Tuning a minibinder against a bacterial DUF2147 protein

The surface this binder covers is a stretch of loop rich in phenylalanine, leucine and isoleucine, beside strands that carry a pair of arginines. It belongs to a bacterial DUF2147 domain-containing protein. The structures and binding outcomes here are all computed predictions, with nothing measured.

The target sequence: MKKYLVLANFVFFMTQLLSAQSKDAIAGKWENPTKEGRLEIYERDNKFYGKLYWLKNMNDKNGNPKLDEGNPDPTLRNRHILGLEILRKFSYAGENVWDDGEIYDPKSGKIYKCKMTLKDSNTLQIRGYIGFSFLGRTEIWKRVNDAL

The starting binder, a helical protein of 69 residues: MTEFQKMKAAILEYLEVVKEDLSGWEEERARVLYGLEQAEKASEEEGEEGYEEFKEKVLKLLEELEARV

Co-folded model of the target and the binder:
């Protein structure tokens, strides 16, 4: 009796750990295809978010920080692009998919519906789209390790 | 009311969003619109099978356009 109870608790614990790791597999740091920006993806309030924590060129030609000047809301145009949370409100949908989220493109000032698929532990497909998923653009991001 | 009208509106919005990144945009937009018109007409005259044929042609064209954006 006692040994079976201990075994049952261990199996239950391992099952919970595997489930948490599955949805959290997207967390971490990612670099875009052009190597001009890096996202840090994290969980908040049972949703997933991502911020631009690094930019190759974080300053404009005059040495000033790049600002969110394309934003349709004039009260937001003075915020720095570095540190913006451009991925918002993704839900884990199973099978390495995080769906129902949004991506903000500071270049255009537009928000798109977005789906992320983890192709392998180091390869993240990010697809932004308008209305239907076939109306979009896909980028393949690679996991990075900022050792320094 | 109609899924087709919602899809058509989204396609037209998408074409405006990619306008600056797509050479020959006016010709490509016209091709997409023609395909959508044919899909709508086929739906009214031939039913689901006719609609799906033209819809697939439009989706293939949009896939090819995405590769150029």
């Amino acid at each position: 009796m006692k040994k079976y109870l201990v075994l049952a608790n261990f199996v239950f614990f391992m099952t919970q750990l595997l489930s948490a790791q599955s949805k959290d597999a997207i967390a971490g740091k990612w670099e875009n295809p052009t190597k001009e920006g890096r996202l840090e993806i994290y969980e908040r309030d049972n949703k997933f978010y991502g911020k631009l924590y690094w930019l190759k060129n974080m300053n404009d030609k005059n040495g000033n920080p790049k600002l969110d000047e394309g934003n349709p809301d004039p009260t937001l145009r003075n915020r720095h692009i570095l540190g913006l949370e451009i991925l918002r409100k993704f839900s884990y949908a199973g099978e390495n998919v995080w769906d129902d989220g949004e991506i903000y493109d500071p270049k255009s000032g537009k928000i798109y519906k977005c789906k992320m698929t983890l192709k392998d532990s180091n390869t993240l497909q990010i697809r932004g789209y308008i209305g239907f998923s076939f109306l979009g653009r896909t980028e393949i991001w690679k996991r990075v390790n900022d050792a320094l | 009311m109609t899924e087709f009208q919602k899809m058509k509106a989204a396609i037209l919005e998408y074409l405006e969003v990619v306008k600056e990144d797509l050479s020959g945009w006016e010709e490509e937009r016209a091709r997409v619109l023609y395909g959508l018109e044919q899909a709508e007409k086929a739906s009214e005259e031939e039913g689901e099978e006719g609609y799906e044929e033209f819809k697939e042609k439009v989706l293939k064209l949009l896939e090819e356009l995405e590769a150029r954006v």

Every target residue named below is numbered above 100, and all lower numbers belong to the binder. At the start, the binder's first helix lies along the target loop: Met7 and Ala10 meet Phe132, Ile11 meets Phe134 and Leu135, and Glu13, Tyr14 and Val17 meet Ile130. Asp21 pairs with Arg137, while the third helix reaches Phe134 and Arg127. Each variant is built on the running best and compared with it.

How does mutating methionine 7 to phenylalanine and alanine 10 to valine affect the starting binder? Prediction: the variant probably underperforms it. Phe7 keeps methionine's contacts with the target's Phe132 and Phe134, but Val10 trades Phe132 for Ile130, Gly131 and Leu135. The binder shifts, gaining polar links to Arg137 and losing hydrophobic contacts elsewhere. Neither mutation can be blamed individually.

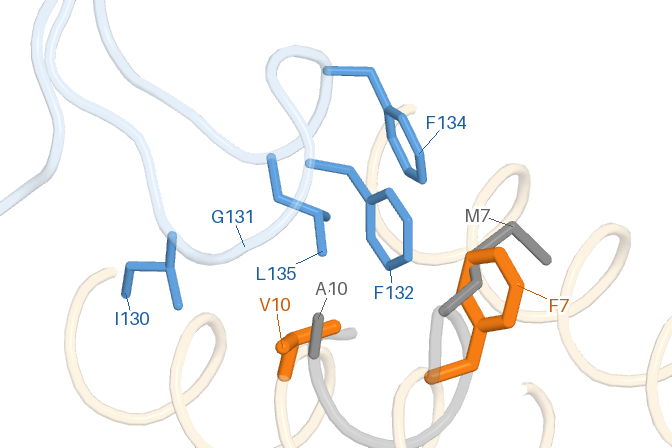
Methionine 7 to phenylalanine and alanine 10 to valine near Ile130, Phe132 and Phe134, with old side chains gray, new ones orange and target residues blue. These views use one predicted model apiece and draw its polar contacts as dashes; the description keeps to bonds found in a majority of the models.

Is glutamate 66 to alanine expected to increase affinity? Prediction: no, a large decrease is expected. Glu66, on the third helix, forms a salt bridge with the target's Arg127 and touches Gly136. With alanine there is no reliable bound arrangement, suggesting that the starting pose leans on this charge pair.

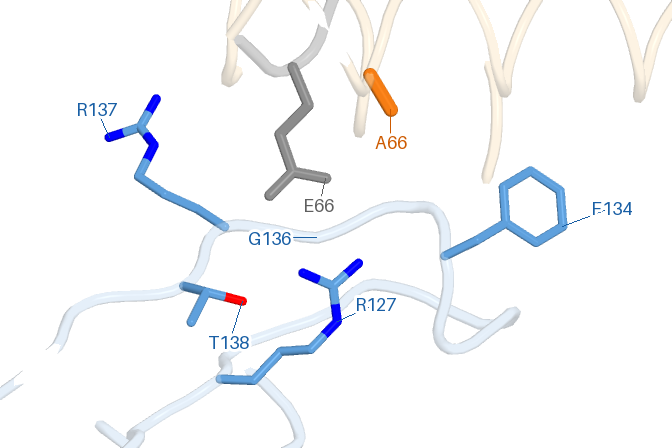
Glutamate 66 to alanine, with the target's Arg127, Gly136 and Arg137.

How does leucine 59 to glutamine stack up against the running best? Prediction: ahead of it, so the mutation is carried forward. Leu59, also on the third helix, rests against the target's Phe134, whereas glutamine makes no lasting contact. The binder resettles: Glu66 leaves Arg127, Lys6 reaches Phe132, and the second helix engages, pairing Glu28 with Arg137 and bringing Arg31 near Arg127. The benefit plausibly comes from this new pose.

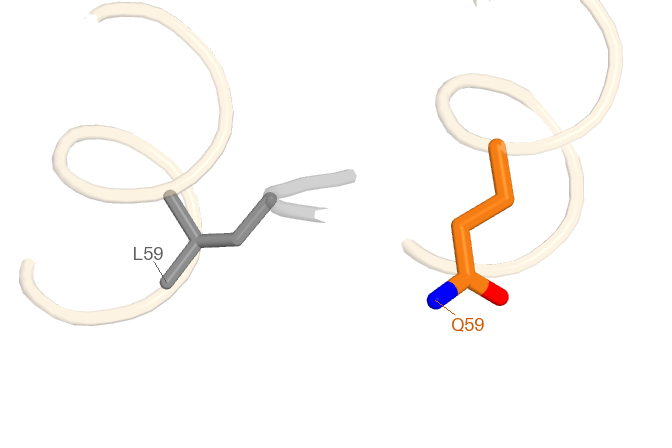
Leucine 59 to glutamine, with the old binder laid onto the new pose and no target residue close enough to draw.

Does binding drop with arginine 31 to aspartate? Prediction: yes, steeply. Arg31 sits near the like-charged Arg127, but it also lies along the target's Phe134, Leu135 and Gly136 and hydrogen-bonds to the Gly136 backbone. The aspartate variant has no dependable pose. A short, charged side chain probably suits this greasy patch too poorly for charge reversal to help.

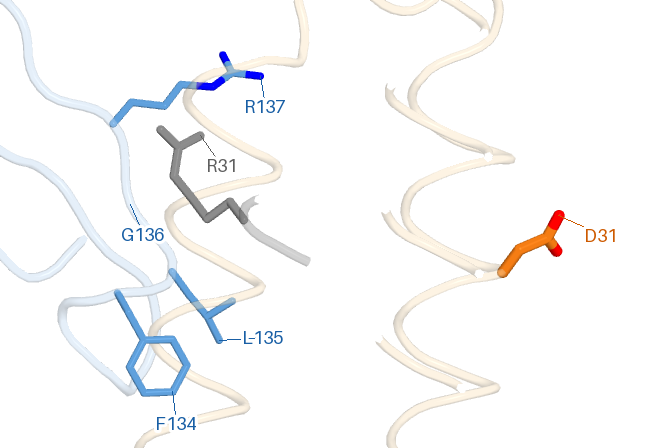
Arginine 31 to aspartate, laid onto the earlier design's pose beside the target's Phe134, Leu135, Gly136 and Arg137.

Would tyrosine 34 to lysine be a step backward? Prediction: yes, binding worsens. Tyr34, on the second helix, leans against the target's Phe134. Lysine loses that contact, and a new one between Val17 and Lys110 apparently cannot replace the meeting of two aromatic rings.

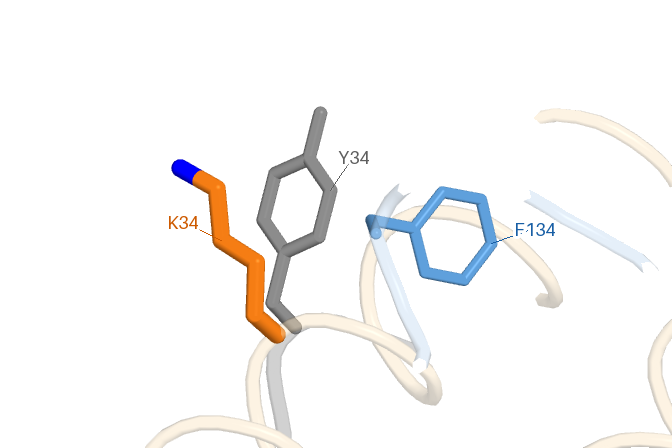
Tyrosine 34 to lysine, with the target's Phe134.

How does glycine 35 to tyrosine affect the binder? Prediction: it probably underperforms the running best by a wide margin. Gly35 only grazes the target's Phe134, and with tyrosine the binder cannot be placed with any certainty. There is likely no room for a ring where the second helix passes the loop.

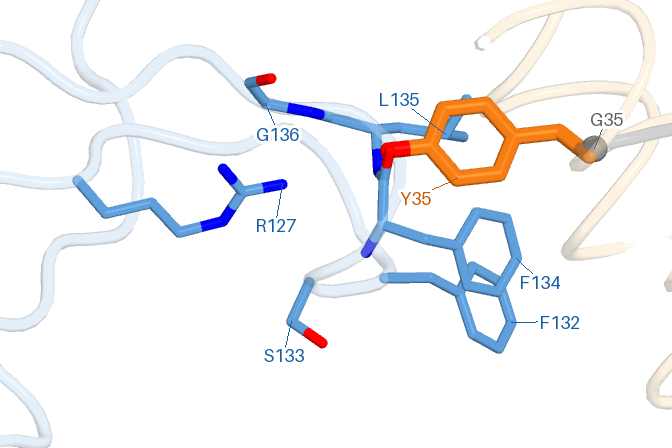
Glycine 35 to tyrosine, laid onto the earlier design's pose near the target's Phe132, Phe134 and Leu135.

Is lysine 6 to phenylalanine, together with methionine 7 to proline, expected to increase affinity? Prediction: no, a large decrease is expected. Both original residues touch the target's Phe132, and the variant finds no convincing fit. Proline tends to disrupt helices, which makes it the natural suspect, but the pair does not isolate it.

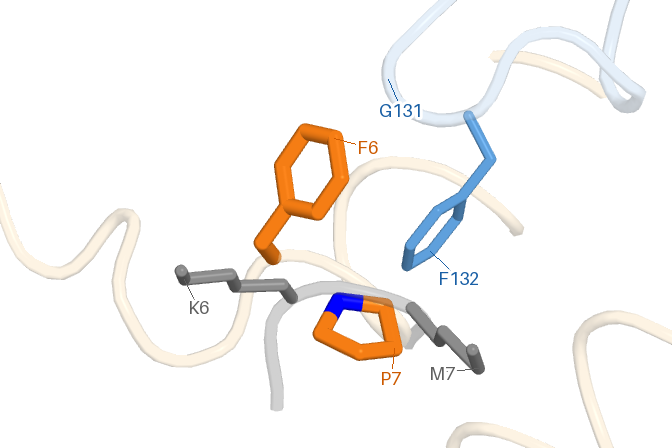
Lysine 6 to phenylalanine and methionine 7 to proline, with the target's Gly131 and Phe132.

How does alanine 10 to glutamine, with glutamate 13 to glutamine, stack up? Prediction: far behind the running best. Ala10 sits against the target's Phe132 and Glu13 against Ile130, while the variant's placement is uncertain. Extra bulk at 10, lost charge at 13, or both could be responsible.

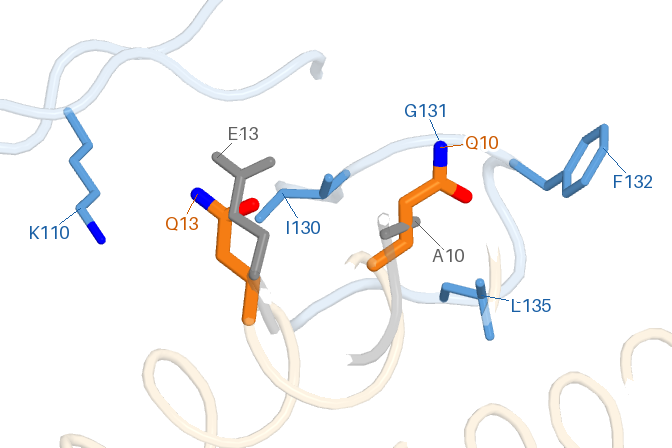
Alanine 10 and glutamate 13, each to glutamine, near the target's Lys110, Ile130 and Phe132.

Does binding drop with glutamate 13 to tryptophan? Prediction: yes, it drops. Tryptophan still touches the target's Ile130 but finds no new partner, while Val17 loses Tyr112 and Arg31 loses Leu135. The bulky ring may nudge its neighbors out of place.

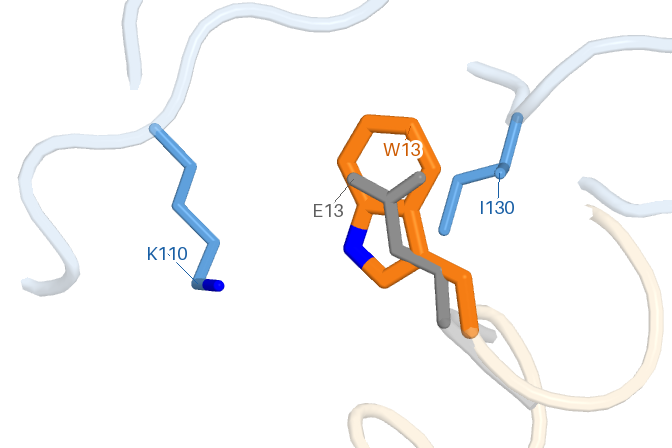
Glutamate 13 to tryptophan, with the target's Lys110 and Ile130.

Would tyrosine 14 to arginine be a step backward? Prediction: yes, a long one. Tyr14 spreads across the target's Ile130, Leu135 and Gly136, and arginine leaves no trustworthy pose. A positive charge is probably unwelcome on this hydrophobic patch, especially with Arg137 nearby.

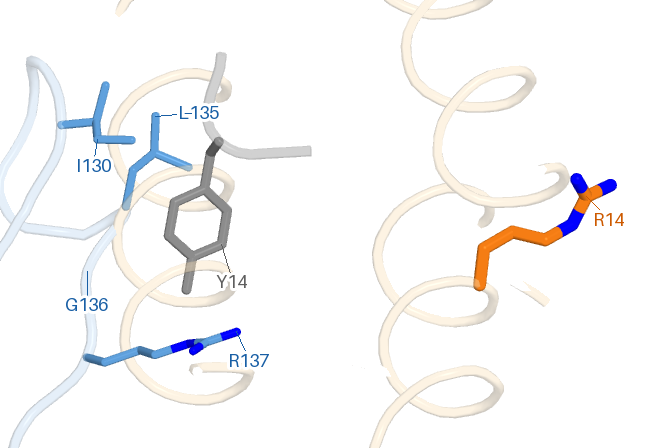
Tyrosine 14 to arginine, laid onto the earlier design's pose by the target's Ile130, Leu135, Gly136 and Arg137.

How do glutamate 28 to aspartate and glutamine 38 to isoleucine affect the binder? Prediction: the variant probably outperforms the running best, and both mutations are kept. Asp28 preserves the salt bridge to the target's Arg137 with a shorter side chain, while Ile38 lacks glutamine's steady contact with Phe134. Met7 regains Phe134, though Ile11 and Arg31 lose hydrophobic contacts. These changes do not clearly explain the gain or show which mutation earns it.

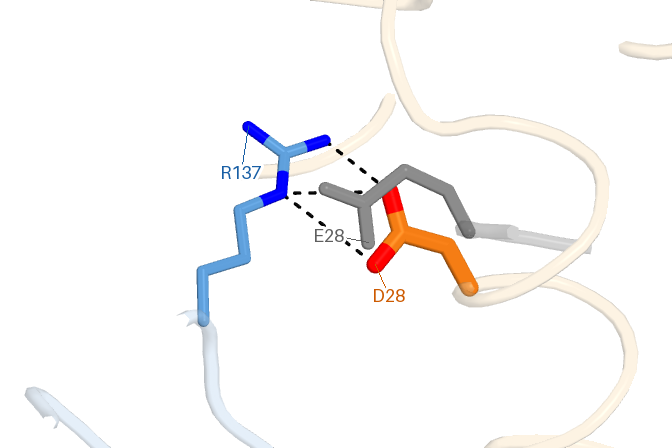
Glutamate 28 to aspartate, with the target's Arg137.

Is glycine 35 to alanine expected to increase affinity? Prediction: no, a decrease is expected. Alanine presses against the target's Phe134 and Leu135, more contact than glycine makes, yet Lys6 loses Phe132. Taken with the tyrosine variant, this suggests that even a methyl group crowds the loop.

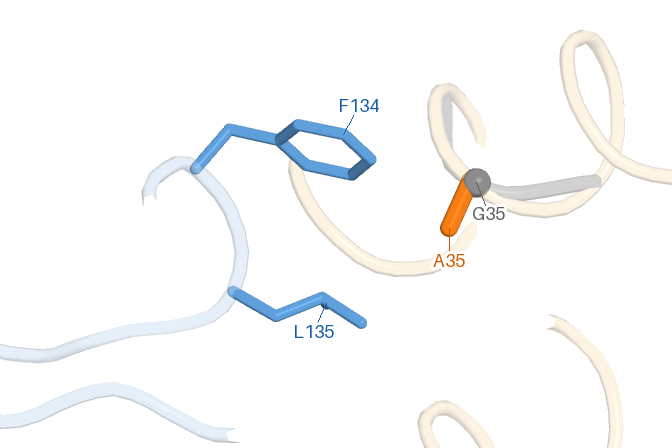
Glycine 35 to alanine, with the target's Phe134 and Leu135.

How does lysine 6 to glutamate, with tyrosine 34 to glutamate, stack up? Prediction: behind the running best. Glu6 merely brushes the target's Phe132, where lysine makes fuller contact, and Glu34 still meets Phe134. The hydrogen bond to the Gly136 backbone passes from Arg31 to Tyr14. Acids may be poor partners for these rings, though the two effects cannot be separated.

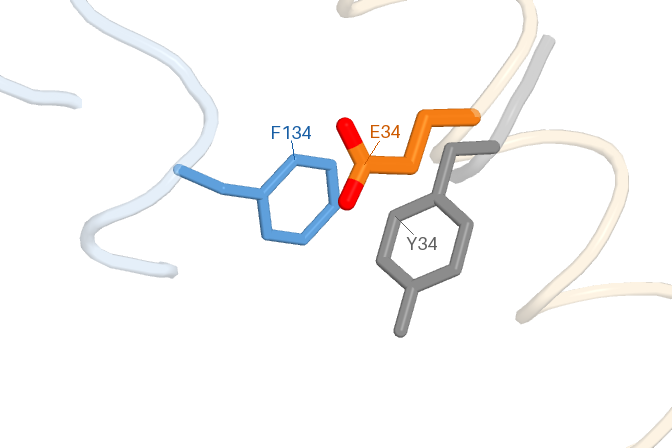
Tyrosine 34 to glutamate, with the target's Phe134.

Does binding drop with alanine 10 to tryptophan? Prediction: yes, sharply. Tryptophan keeps the target's Phe132 and adds Ile130 and Gly131, and Tyr14 gains a hydrogen bond to Gly136, but Lys6 loses Phe132. Despite the added contacts, the ring is probably too big for the first helix to sit comfortably.

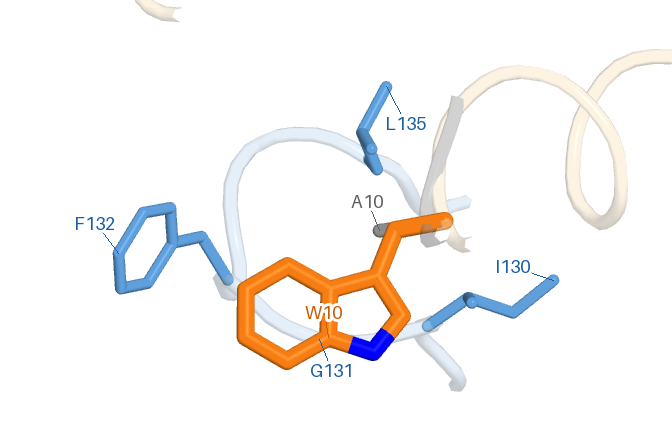
Alanine 10 to tryptophan, with the target's Ile130, Gly131, Phe132 and Leu135.

Would alanine 10 to serine be a step backward? Prediction: no, more like standing still, and alanine stays. Serine touches the target's Phe132 just as alanine does. Size seems to matter more here than a little polarity.

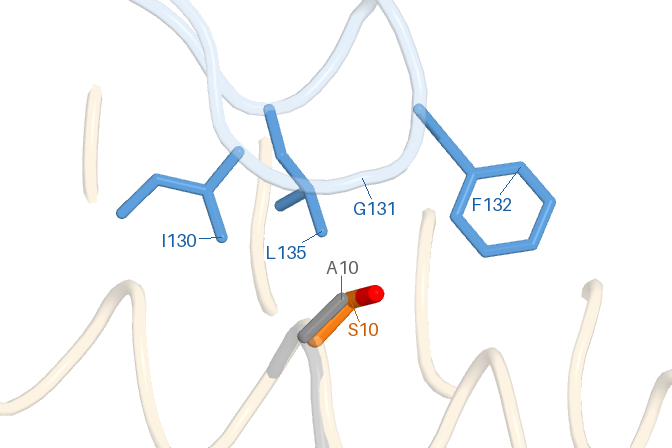
Alanine 10 to serine, with the target's Ile130, Gly131, Phe132 and Leu135.

How does arginine 31 to methionine affect the binder? Prediction: it probably outperforms the running best, and it is carried forward. Arg31 hydrogen-bonds to the target's Gly136 backbone but sits close to both Arg127 and Arg137. Methionine removes that likely repulsion and nestles against Phe134, Leu135 and Gly136, while Tyr14 takes over the hydrogen bond. Considering aspartate too, this site appears to want a long, uncharged side chain.

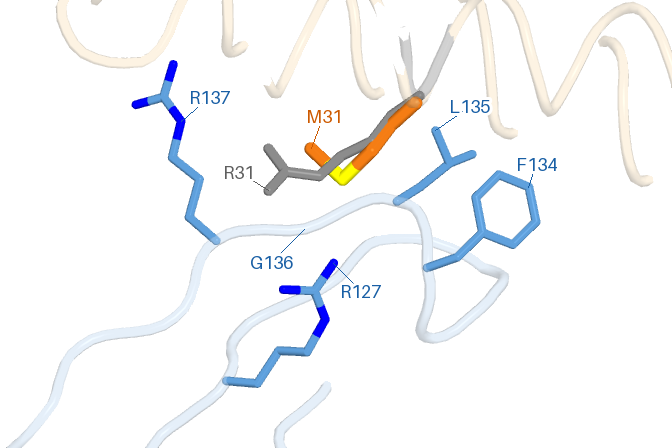
Arginine 31 to methionine, with the target's Arg127, Phe134, Leu135, Gly136 and Arg137.

With Met31 in place, is alanine 10 to serine expected to increase affinity? Prediction: no, essentially no change is expected. Either small side chain rests against the target's Phe132, and the running best keeps alanine.

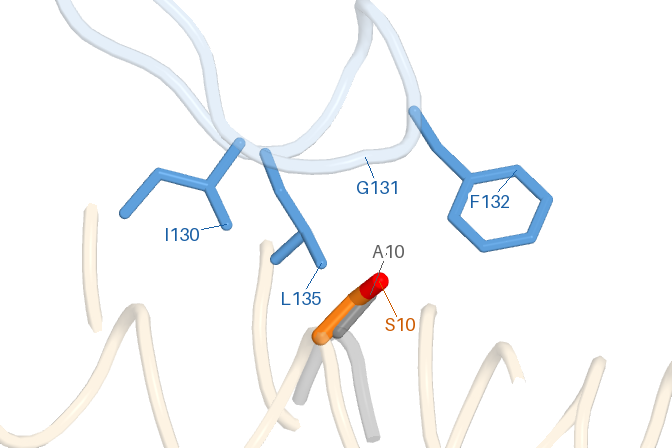
Alanine 10 to serine in the Met31 binder, near the target's Ile130, Gly131 and Phe132.

The best design overall carries leucine 59 to glutamine, glutamate 28 to aspartate, glutamine 38 to isoleucine and arginine 31 to methionine. It is predicted to bind far better than the start, with a confidently modelled interface.

Its sequence: MTEFQKMKAAILEYLEVVKEDLSGWEEDRAMVLYGLEIAEKASEEEGEEGYEEFKEKVQKLLEELEARV

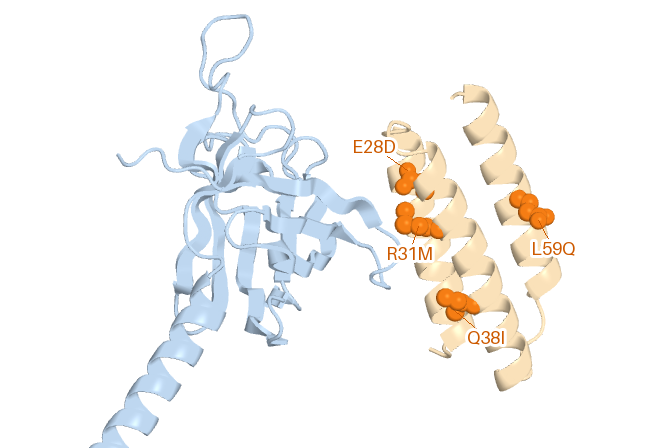
The final complex, with the target pale blue, the binder pale orange and side chains that differ from the start as orange spheres.

The predictions favor a binder that holds the target's hydrophobic loop between its first two helices. Tyr14 covers Ile130 and Leu135 and hydrogen-bonds to the Gly136 backbone, while a nonpolar Met31 lies along Phe134 to Gly136. Met7 touches both phenylalanines, and the aromatic Tyr34 meets Phe134, as does Ile38 in the final model. At the edge, Glu13 meets Ile130, Val17 meets Tyr112, and the acidic Asp21 and Asp28 pair with Arg137.

They also favor leaving the loop room, with alanine or serine at binder position 10 and glycine at 35, and they prefer glutamine to leucine at 59, where giving up a contact comes with a new pose. What they disfavor is bulk at 10 or 35, tryptophan at 13, and charged side chains at 14, 31 or 34.